Review of an antibody Fv designed against a DUF3791 domain-containing protein

The target was a DUF3791 domain-containing protein from Bacillota, with this sequence: MSEKEEILFMQTRLIRLAAEEWKLSMDKVLSLFKQAKVLDYIEKAYGIFHCEGDEAVLQDVEEYIDSKGLKIHA

The starting antibody Fv was: VH: QVQLVQSGAEVKKPGASVKVSCKVSGYTFTDYGTHWVRQAPGKGLEWMGGFDIIEEDIIYAQKFQGRVTMTEDTSTDTAYMELSSLRSEDTAVYYCATVNIVSRKDPELDPWGRGTLVTVSS VL: QSALTQPPSASGSPGQSVTISCTGTSSDVRNYLIVSWYQQHPGKAPKLMIYEVSKRPSGVPDRFSGSKSGNTASLTVSGLQAEDEADYYCSSVVPPYYRWVFGTGTKVTVL

Folding the sequences together gives this model.
């Protein structure tokens, strides 16, 4: 599996995991991910994230979204 | 093979500024982000800042925010670190080191320059 | 806030093994997943010995090995030789950005 495919799979898993853990609709998760450029973040931070479990990656994504001034739960 | 060549030792008085250079050879300057790490005599390694691919910009350690400026010149493949308002505790060896920013799985600092001694004394 | 604590010194006789610990101050395991180890001889730049906890760069002998359990990483130097006498630093990248933290350092003495 190529590195690009690994990143794509992680991005897809994180969208689903965020919806489950944050108790948000898929539309709201996709909107937050677009506003904060989360998919780009996962790609650029893959050097860290390929060593983590998906729940740890989600916590890092939460911190990143917060650092951009966005609220997961309004 | 990437090699880092740093500028020579400097002696400065308190209150002055110093600018250390780090020339990258091996024709891959834009494939790497340059970071700066200092080491006071008899002390450990201290990360100061460098180019972060996530921010696509230079980031600084909080301790040095406001006193340090890091720049890069792609026309000469040279990174610079300038530290202002020098104090005696800024006496240290200043290293440049690189991280690969085109590989998504290589977040280590390698290679390192040989270091530049900056001595701050009256 | 994040710090990596190492013992200040360790020693062994030629041919023995020395293990150096590197312990994070946070119980959050995310903070210490990517650990590197550097060797530094006096007056020289640090040299990368171990990356990603246990991987060796080309040219580093296999008597240098790394491992991790929880928030504690370890560097083991087996078959200790005189040239292994140096300072050793662990380091990690601190999420969510590429920010570096170094351990407090360990002086290894070969008796």
């Amino acid at each position: 599996m190529s590195e690009k495919e690994e990143i794509l799979f992680m991005q897809t898993r994180l969208i689903r995991l965020a919806a489950e853990e944050w108790k948000l609709s898929m539309d709201k998760v996709l909107s937050l991910f677009k506003q904060a450029k989360v998919l780009d973040y996962i790609e650029k931070a893959y050097g860290i994230f390929h060593c983590e479990g998906d729940e740890a990656v989600l916590q890092d994504v939460e911190e990143y979204i917060d650092s951009k001034g966005l609220k997961i739960h309004a | 093979q990437v090699q880092l060549v740093q500028s020579g030792a400097e002696v400065k008085k308190p209150g002055a500024s110093v600018k250390v250079s780090c020339k990258v050879s091996g024709y891959t300057f834009t494939d790497y982000g340059t970071h700066w790490v200092r080491q006071a005599p008899g002390k450990g390694l201290e990360w100061m800042g460098g180019f972060d691919i996530i921010e696509e910009d230079i980031i600084y350690a909080q301790k040095f925010q406001g006193r340090v400026t890091m720049t890069e010149d792609t026309s000469t493949d040279t990174a610079y670190m300038e530290l202002s308002s020098l104090r005696s505790e800024d006496t240290a060896v200043y290293y440049c080191a690189t991280v690969n920013i085109v590989s998504r799985k290589d977040p280590e600092l390698d290679p390192w320059g040989r270091g530049t001694l900056v001595t701050v004394s009256s | 806030q994040s710090a990596l604590t190492q013992p200040p010194s360790a020693s062994g006789s030629p041919g023995q093994s020395v293990t150096i610990s590197c312990t994070g101050t946070s119980s959050d395991v995310r903070n210490y997943l990517i650990v590197s180890w550097y060797q530094q001889h006096p007056g020289k730049a640090p040299k990368l010995m171990i990356y990603e906890v246990s991987k060796r760069p080309s040219g580093v002998p296999d008597r240098f090995s790394g491992s991790k359990s929880g928030n504690t990483a370890s560097l083991t130097v087996s078959g200790l030789q005189a040239e292994d006498e140096a300072d050793y630093y662990c380091s990690s990248v601190v999420p969510p950005y590429y920010r570096w933290v170094f351990g407090t350092g360990t002086k290894v003495t070969v008796l």

The site was mostly helical. It included a stretch from target Tyr41 to Cys51, with nonpolar side chains such as Ala45 and Ile48, and an acidic patch at target Asp60 and Glu63, followed by Tyr64, Ser67 and Lys68. Antibody residues are marked HC for the heavy chain or LC for the light chain, and are numbered sequentially along each. All structures and binding changes came from computation rather than laboratory measurement. Each design was compared with the parent sequence, meaning the best design up to that point.

HC Ile54→Phe, in CDR-H2, was expected to reduce affinity sharply. The isoleucine had rested against target Tyr41, Lys44, Ala45 and Tyr64. With phenylalanine, the complex could not be modelled reliably, so the new contacts were unknown. The rigid ring may have been too bulky for the space among those residues.

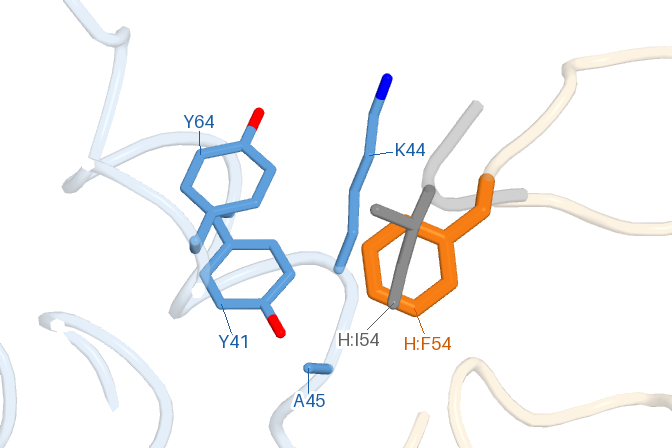
HC Ile54→Phe is shown with the old side chain in gray, the new one in orange, and target Tyr41, Lys44, Ala45 and Tyr64 in blue. The close-ups each come from a single predicted structure, whose polar contacts are dashed; the text goes by what most predictions agree on, which may be fewer bonds.

HC Pro107→Ser, in CDR-H3, ranked higher and was carried forward. Proline had packed against target Gly47, whereas serine only grazed Gly47 and Ile48. Nearby, HC Lys105 lost its packing with target Glu3 and Tyr46 and its salt bridge to Glu6. These losses did not explain the gain, although removing the proline ring may have let the loop settle more comfortably.

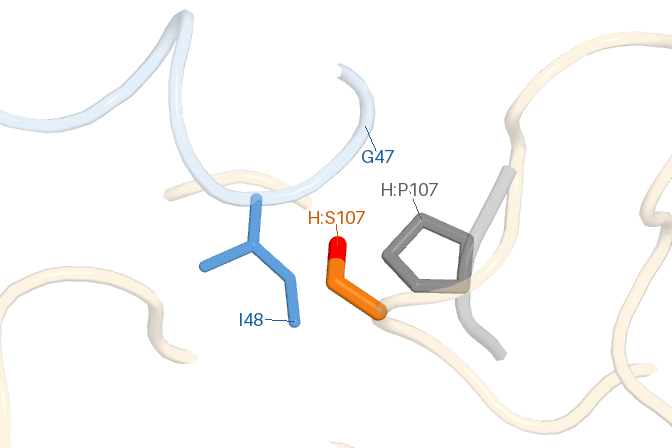
HC Pro107→Ser is shown beside target Gly47 and Ile48.

HC Glu55→Ile, in CDR-H2, was predicted to be deleterious and was dropped. Glutamate had formed a salt bridge with target Lys68, while isoleucine found no lasting partner. The likely cost was the loss of a negative charge facing that lysine, with no hydrophobic packing in return.

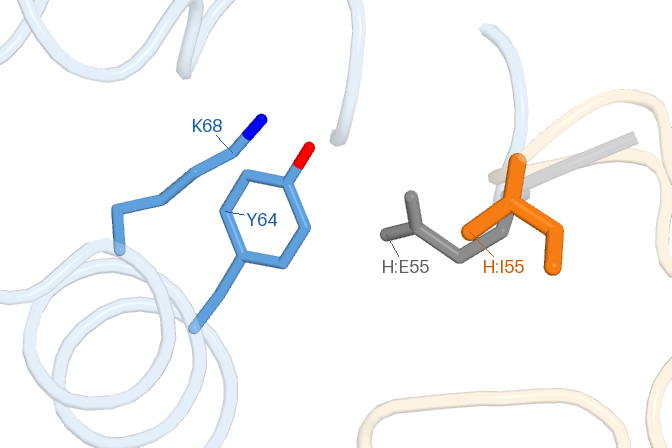
HC Glu55→Ile is shown with target Tyr64 and Lys68.

For LC Val94→Arg, in CDR-L3, the prediction was neutral, and valine stayed. Valine had made no consistent contact with the target. Arginine reached target Asp60 and Glu63 to form salt bridges, and LC Pro95 gained packing against target Ile48. The cost of desolvating and ordering a long charged side chain may have cancelled the benefit of those pairings.

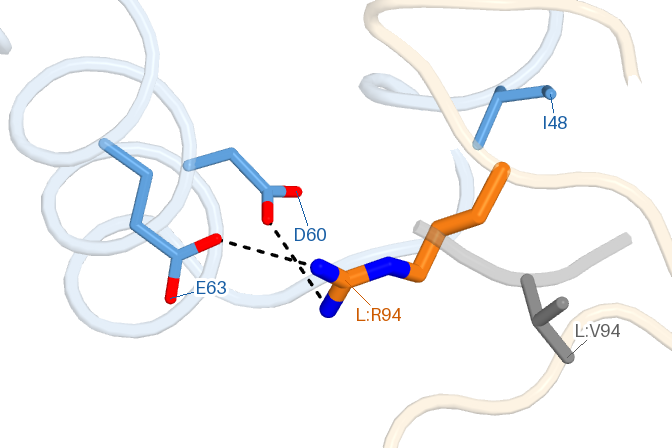
LC Val94→Arg is shown with target Ile48, Asp60 and Glu63.

LC Tyr97→Phe, also in CDR-L3, ranked about level with the parent sequence and was not kept. The tyrosine had touched target Tyr64 and Ser67 in the starting model, but held no steady contact in the model of the parent sequence. Phenylalanine packed against both residues. The even outcome suggested that the hydroxyl mattered little in this background.

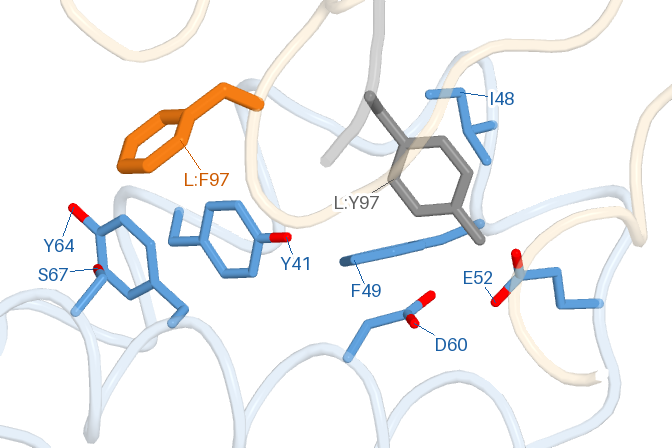
LC Tyr97→Phe is shown among target residues including Tyr41, Asp60, Tyr64 and Ser67.

LC Ile34→Met, in CDR-L1, was expected to leave affinity essentially unchanged, so the parent sequence stood. Isoleucine had lain against target Ile48 and Cys51, and methionine kept only the Cys51 contact. HC Arg104 also rearranged, giving up target Glu3 and a hydrogen bond to the Glu43 backbone for packing on Ile7 and Glu43 and a backbone hydrogen bond with Gly47. These gains and losses may have balanced.

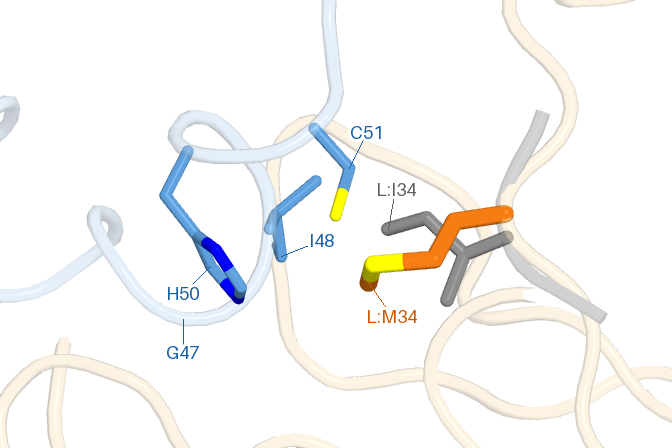
LC Ile34→Met is shown with target Gly47, Ile48, His50 and Cys51.

LC Ile34→Val was predicted to be beneficial and entered the parent sequence. Valine, also branched but one carbon smaller, preserved the packing against target Ile48 and Cys51. Elsewhere in CDR-L1, LC Tyr32 gained contact with target Ala56, and LC Arg30 lost its salt bridge to target Glu63. The smaller side chain perhaps let the loop seat better while still covering the same nonpolar surface.

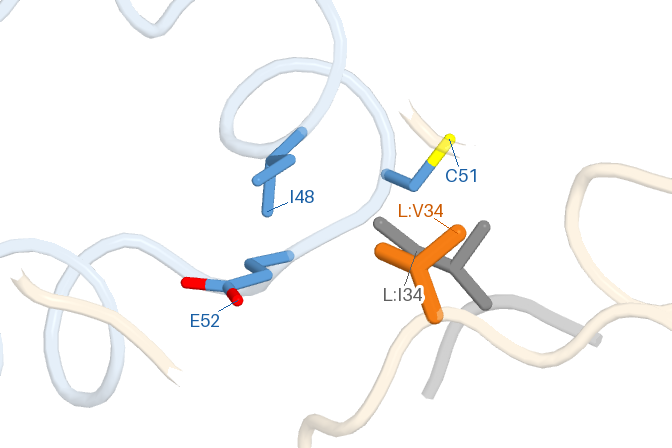
LC Ile34→Val is shown with target Ile48, Cys51 and Glu52.

The design with LC Tyr32→Leu ranked lower and was set aside. This CDR-L1 tyrosine had leaned on target Glu52 and Ala56, but leucine made no persistent contact, possibly because it was too short. LC Arg30 picked up target Gln59 and Glu63, and LC Leu33 met target Glu52, apparently without making up the difference. HC Ile54 also lost its backbone hydrogen bond to target Lys44, and HC Arg104 its packing against target Tyr46.

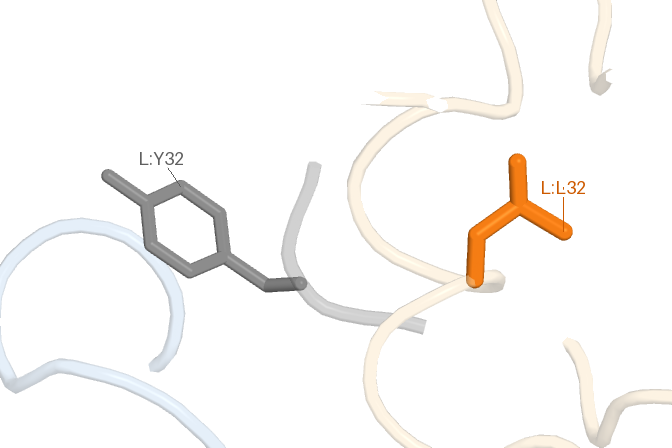
LC Tyr32→Leu is shown with the old binder laid onto the new pose and no target residue near enough to be drawn.

LC Tyr32→Arg was expected to enhance affinity and was adopted. Arginine gave up the tyrosine's contact with target Glu52 but retained Ala56, added packing against Gln59, and formed salt bridges with Asp60 and Glu63. Its aliphatic stem and charged tip appeared well matched to this acidic helix. Arginine at LC position 94 had reached the same acids with no predicted benefit, so the position supplying the charge, and perhaps the accompanying packing, seemed to matter.

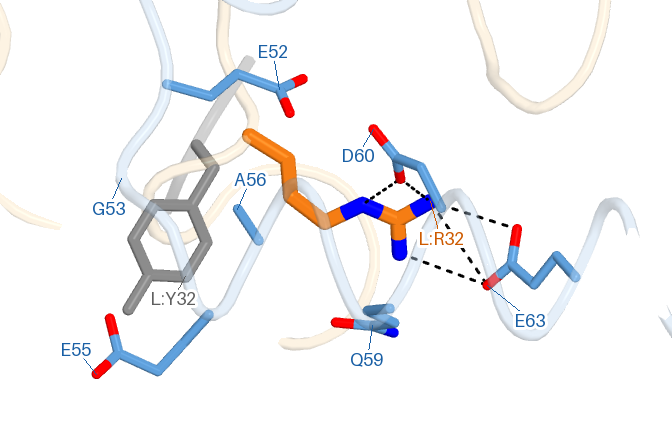
LC Tyr32→Arg is shown among target residues including Glu52, Ala56, Gln59, Asp60 and Glu63.

HC Asp106→Glu, in CDR-H3, ranked lower, and aspartate was retained. Aspartate had only brushed target Lys44, Gly47 and Ile48, and glutamate merely skimmed Gly47. Around it, HC Arg104 traded its salt bridge to target Glu3 and its hydrogen bond to the Glu43 backbone for contacts with Ile7 and Gly47. HC Lys105 gained packing against target Glu3, while HC Ile54 lost its hydrogen bond to target Lys44. The extra methylene may have disturbed the loop, but a similar HC Arg104 shift had accompanied the neutral LC Ile34→Met, leaving the cause uncertain.

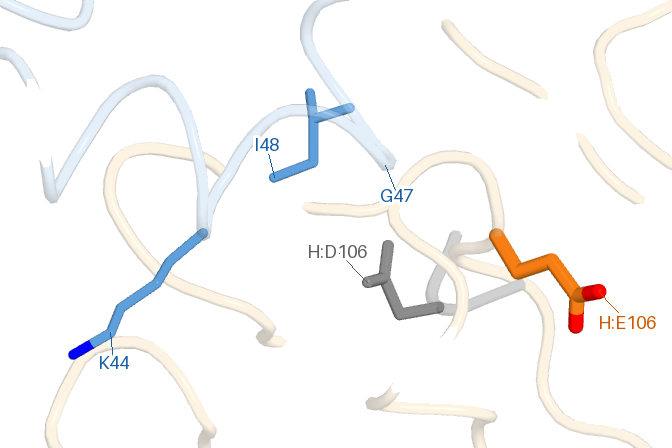
HC Asp106→Glu is shown with target Lys44, Gly47 and Ile48.

LC Tyr97→Gly was predicted to be strongly deleterious. In the parent sequence at this stage, the tyrosine packed against target Tyr64 and Ser67 and hydrogen-bonded to Ser67. Glycine kept none of this. Also lost were the LC Pro96 hydrogen bond to target Tyr41, LC Arg32 packing against target Gln59, and the HC Arg104 salt bridge to target Glu43. Since phenylalanine had been tolerated earlier, the missing ring was the likelier cause than the missing hydroxyl, perhaps compounded by glycine's flexibility.

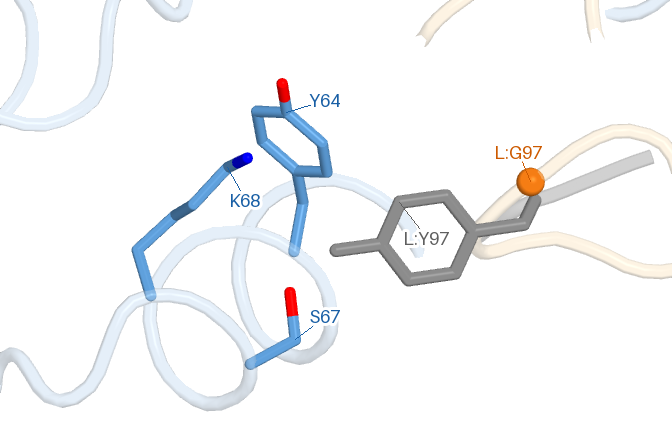
LC Tyr97→Gly is shown with target Tyr64, Ser67 and Lys68.

At the neighbouring CDR-L3 position, LC Tyr98→Asp ranked far lower than the parent sequence. Tyrosine had packed against target Ile48, which aspartate scarcely reached. HC Ile54 lost its hydrogen bond to target Lys44 and its packing with Ala45, and LC Arg32 came away from target Gln59. A short, charged side chain was probably a poor substitute for an aromatic ring beside this hydrophobic surface.

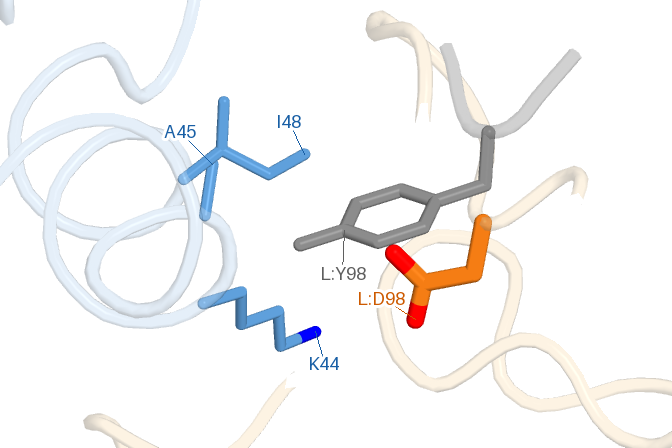
LC Tyr98→Asp is shown with target Lys44, Ala45 and Ile48.

LC Glu52→Asp, in CDR-L2, was expected to reduce affinity and was not retained. Both acids hydrogen-bonded to target His50 and packed against Cys51, so the local contacts did not account for the result. LC Tyr98 gained contact with target Ala45, but HC Ile54 lost its hydrogen bond to target Lys44 and LC Arg32 its contact with target Gln59. Holding the histidine with a shorter side chain may have shifted the whole Fv.

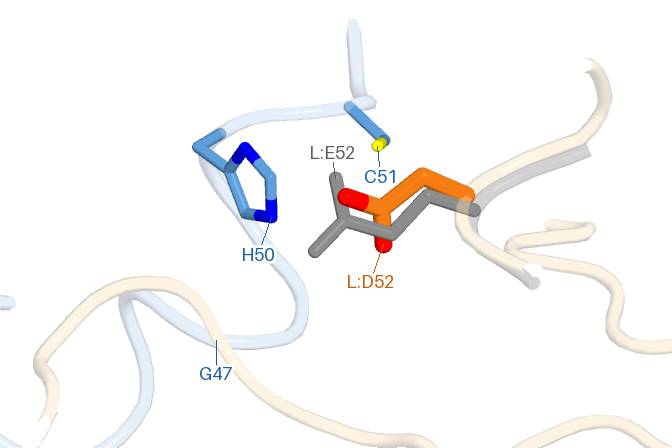
LC Glu52→Asp is shown with target Gly47, His50 and Cys51.

The mutation LC Arg32→Asn was predicted to be deleterious, so arginine remained. Asparagine still touched target Ala56, but lacked the Gln59 packing and the salt bridges to Asp60 and Glu63. LC Arg30 took over both acids without restoring the ranking. This supported the inference that the acidic patch was served best from LC position 32.

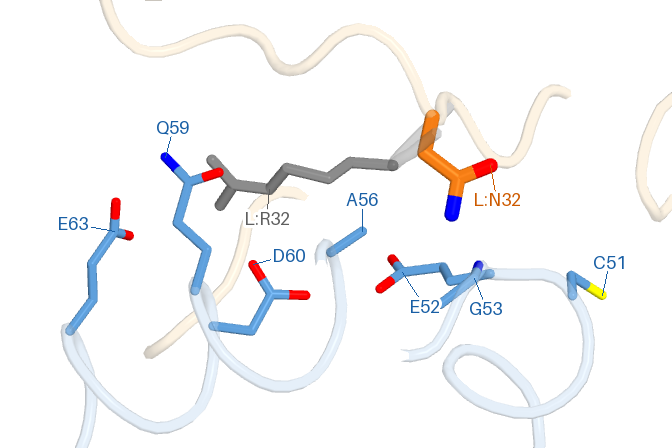
LC Arg32→Asn is shown among target residues including Ala56, Gln59, Asp60 and Glu63.

With LC Pro96→Leu, in CDR-L3, the design ranked much lower and was discarded. Leucine packed against target Glu63 and Tyr64 as proline had, but the backbone hydrogen bond to target Tyr41 disappeared. Although LC Pro95 gained packing with target Ile48 and Phe49, HC Ile54 lost its hydrogen bond to target Lys44 and its packing with Tyr64, and HC Arg104 lost its salt bridge to target Glu43. Proline probably held the loop in a shape that suited the wider interface.

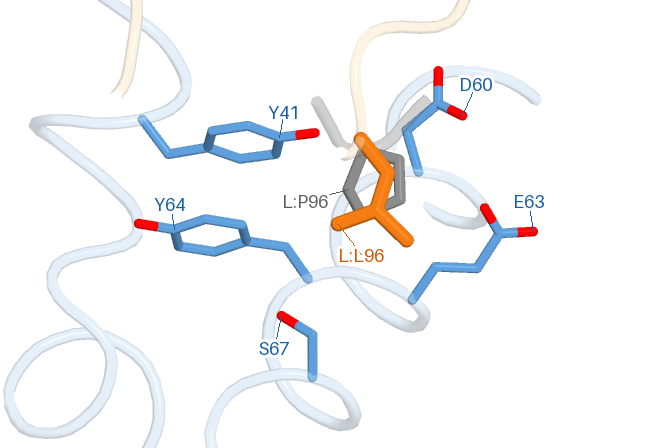
LC Pro96→Leu is shown with target Tyr41, Asp60, Glu63, Tyr64 and Ser67.

The best design overall combined HC Pro107→Ser, LC Ile34→Val and LC Tyr32→Arg, and ranked far higher than the starting Fv. Its sequence was: VH: QVQLVQSGAEVKKPGASVKVSCKVSGYTFTDYGTHWVRQAPGKGLEWMGGFDIIEEDIIYAQKFQGRVTMTEDTSTDTAYMELSSLRSEDTAVYYCATVNIVSRKDSELDPWGRGTLVTVSS VL: QSALTQPPSASGSPGQSVTISCTGTSSDVRNRLVVSWYQQHPGKAPKLMIYEVSKRPSGVPDRFSGSKSGNTASLTVSGLQAEDEADYYCSSVVPPYYRWVFGTGTKVTVL

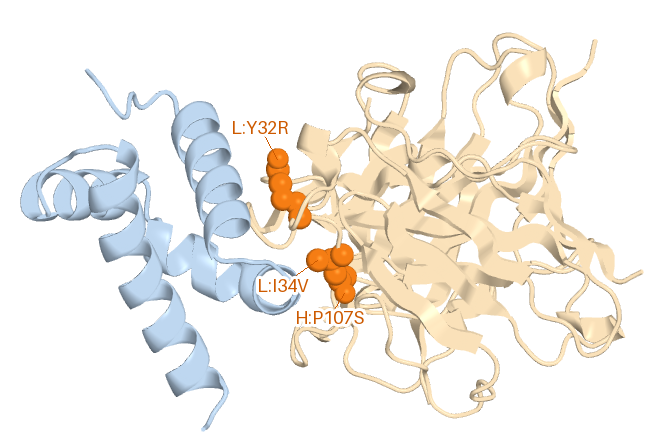
The whole final complex is shown with the target in pale blue, the binder in pale orange, and the side chains that differ from the start as orange spheres.

Taken together, the predictions favored closely fitted nonpolar packing supported by well-placed charges. The packing came from isoleucine at HC 54 against target Tyr41, Lys44, Ala45 and Tyr64, a compact valine at LC 34 against target Ile48 and Cys51, and a CDR-L3 with proline at LC 96 and aromatic rings at LC 97 and 98. The preferred polar partners were arginine at LC 32 for target Asp60 and Glu63, glutamate at HC 55 for target Lys68, and glutamate at LC 52 for target His50. In CDR-H3, aspartate at HC 106 and serine at HC 107 were favored despite little direct contact. HC Glu56 paired with target Lys44, and HC Arg104 with target Glu3 and Glu43, though neither antibody position was varied.

The predictions weighed most heavily against phenylalanine at HC 54, leucine at LC 96, glycine at LC 97 and aspartate at LC 98. They also disfavored shorter uncharged residues at LC 32, isoleucine at HC 55, and changing the length of the acid at HC 106 or LC 52. Adding salt bridges was not enough on its own to raise predicted affinity, and charge appeared most useful on a side chain that also packed along the target.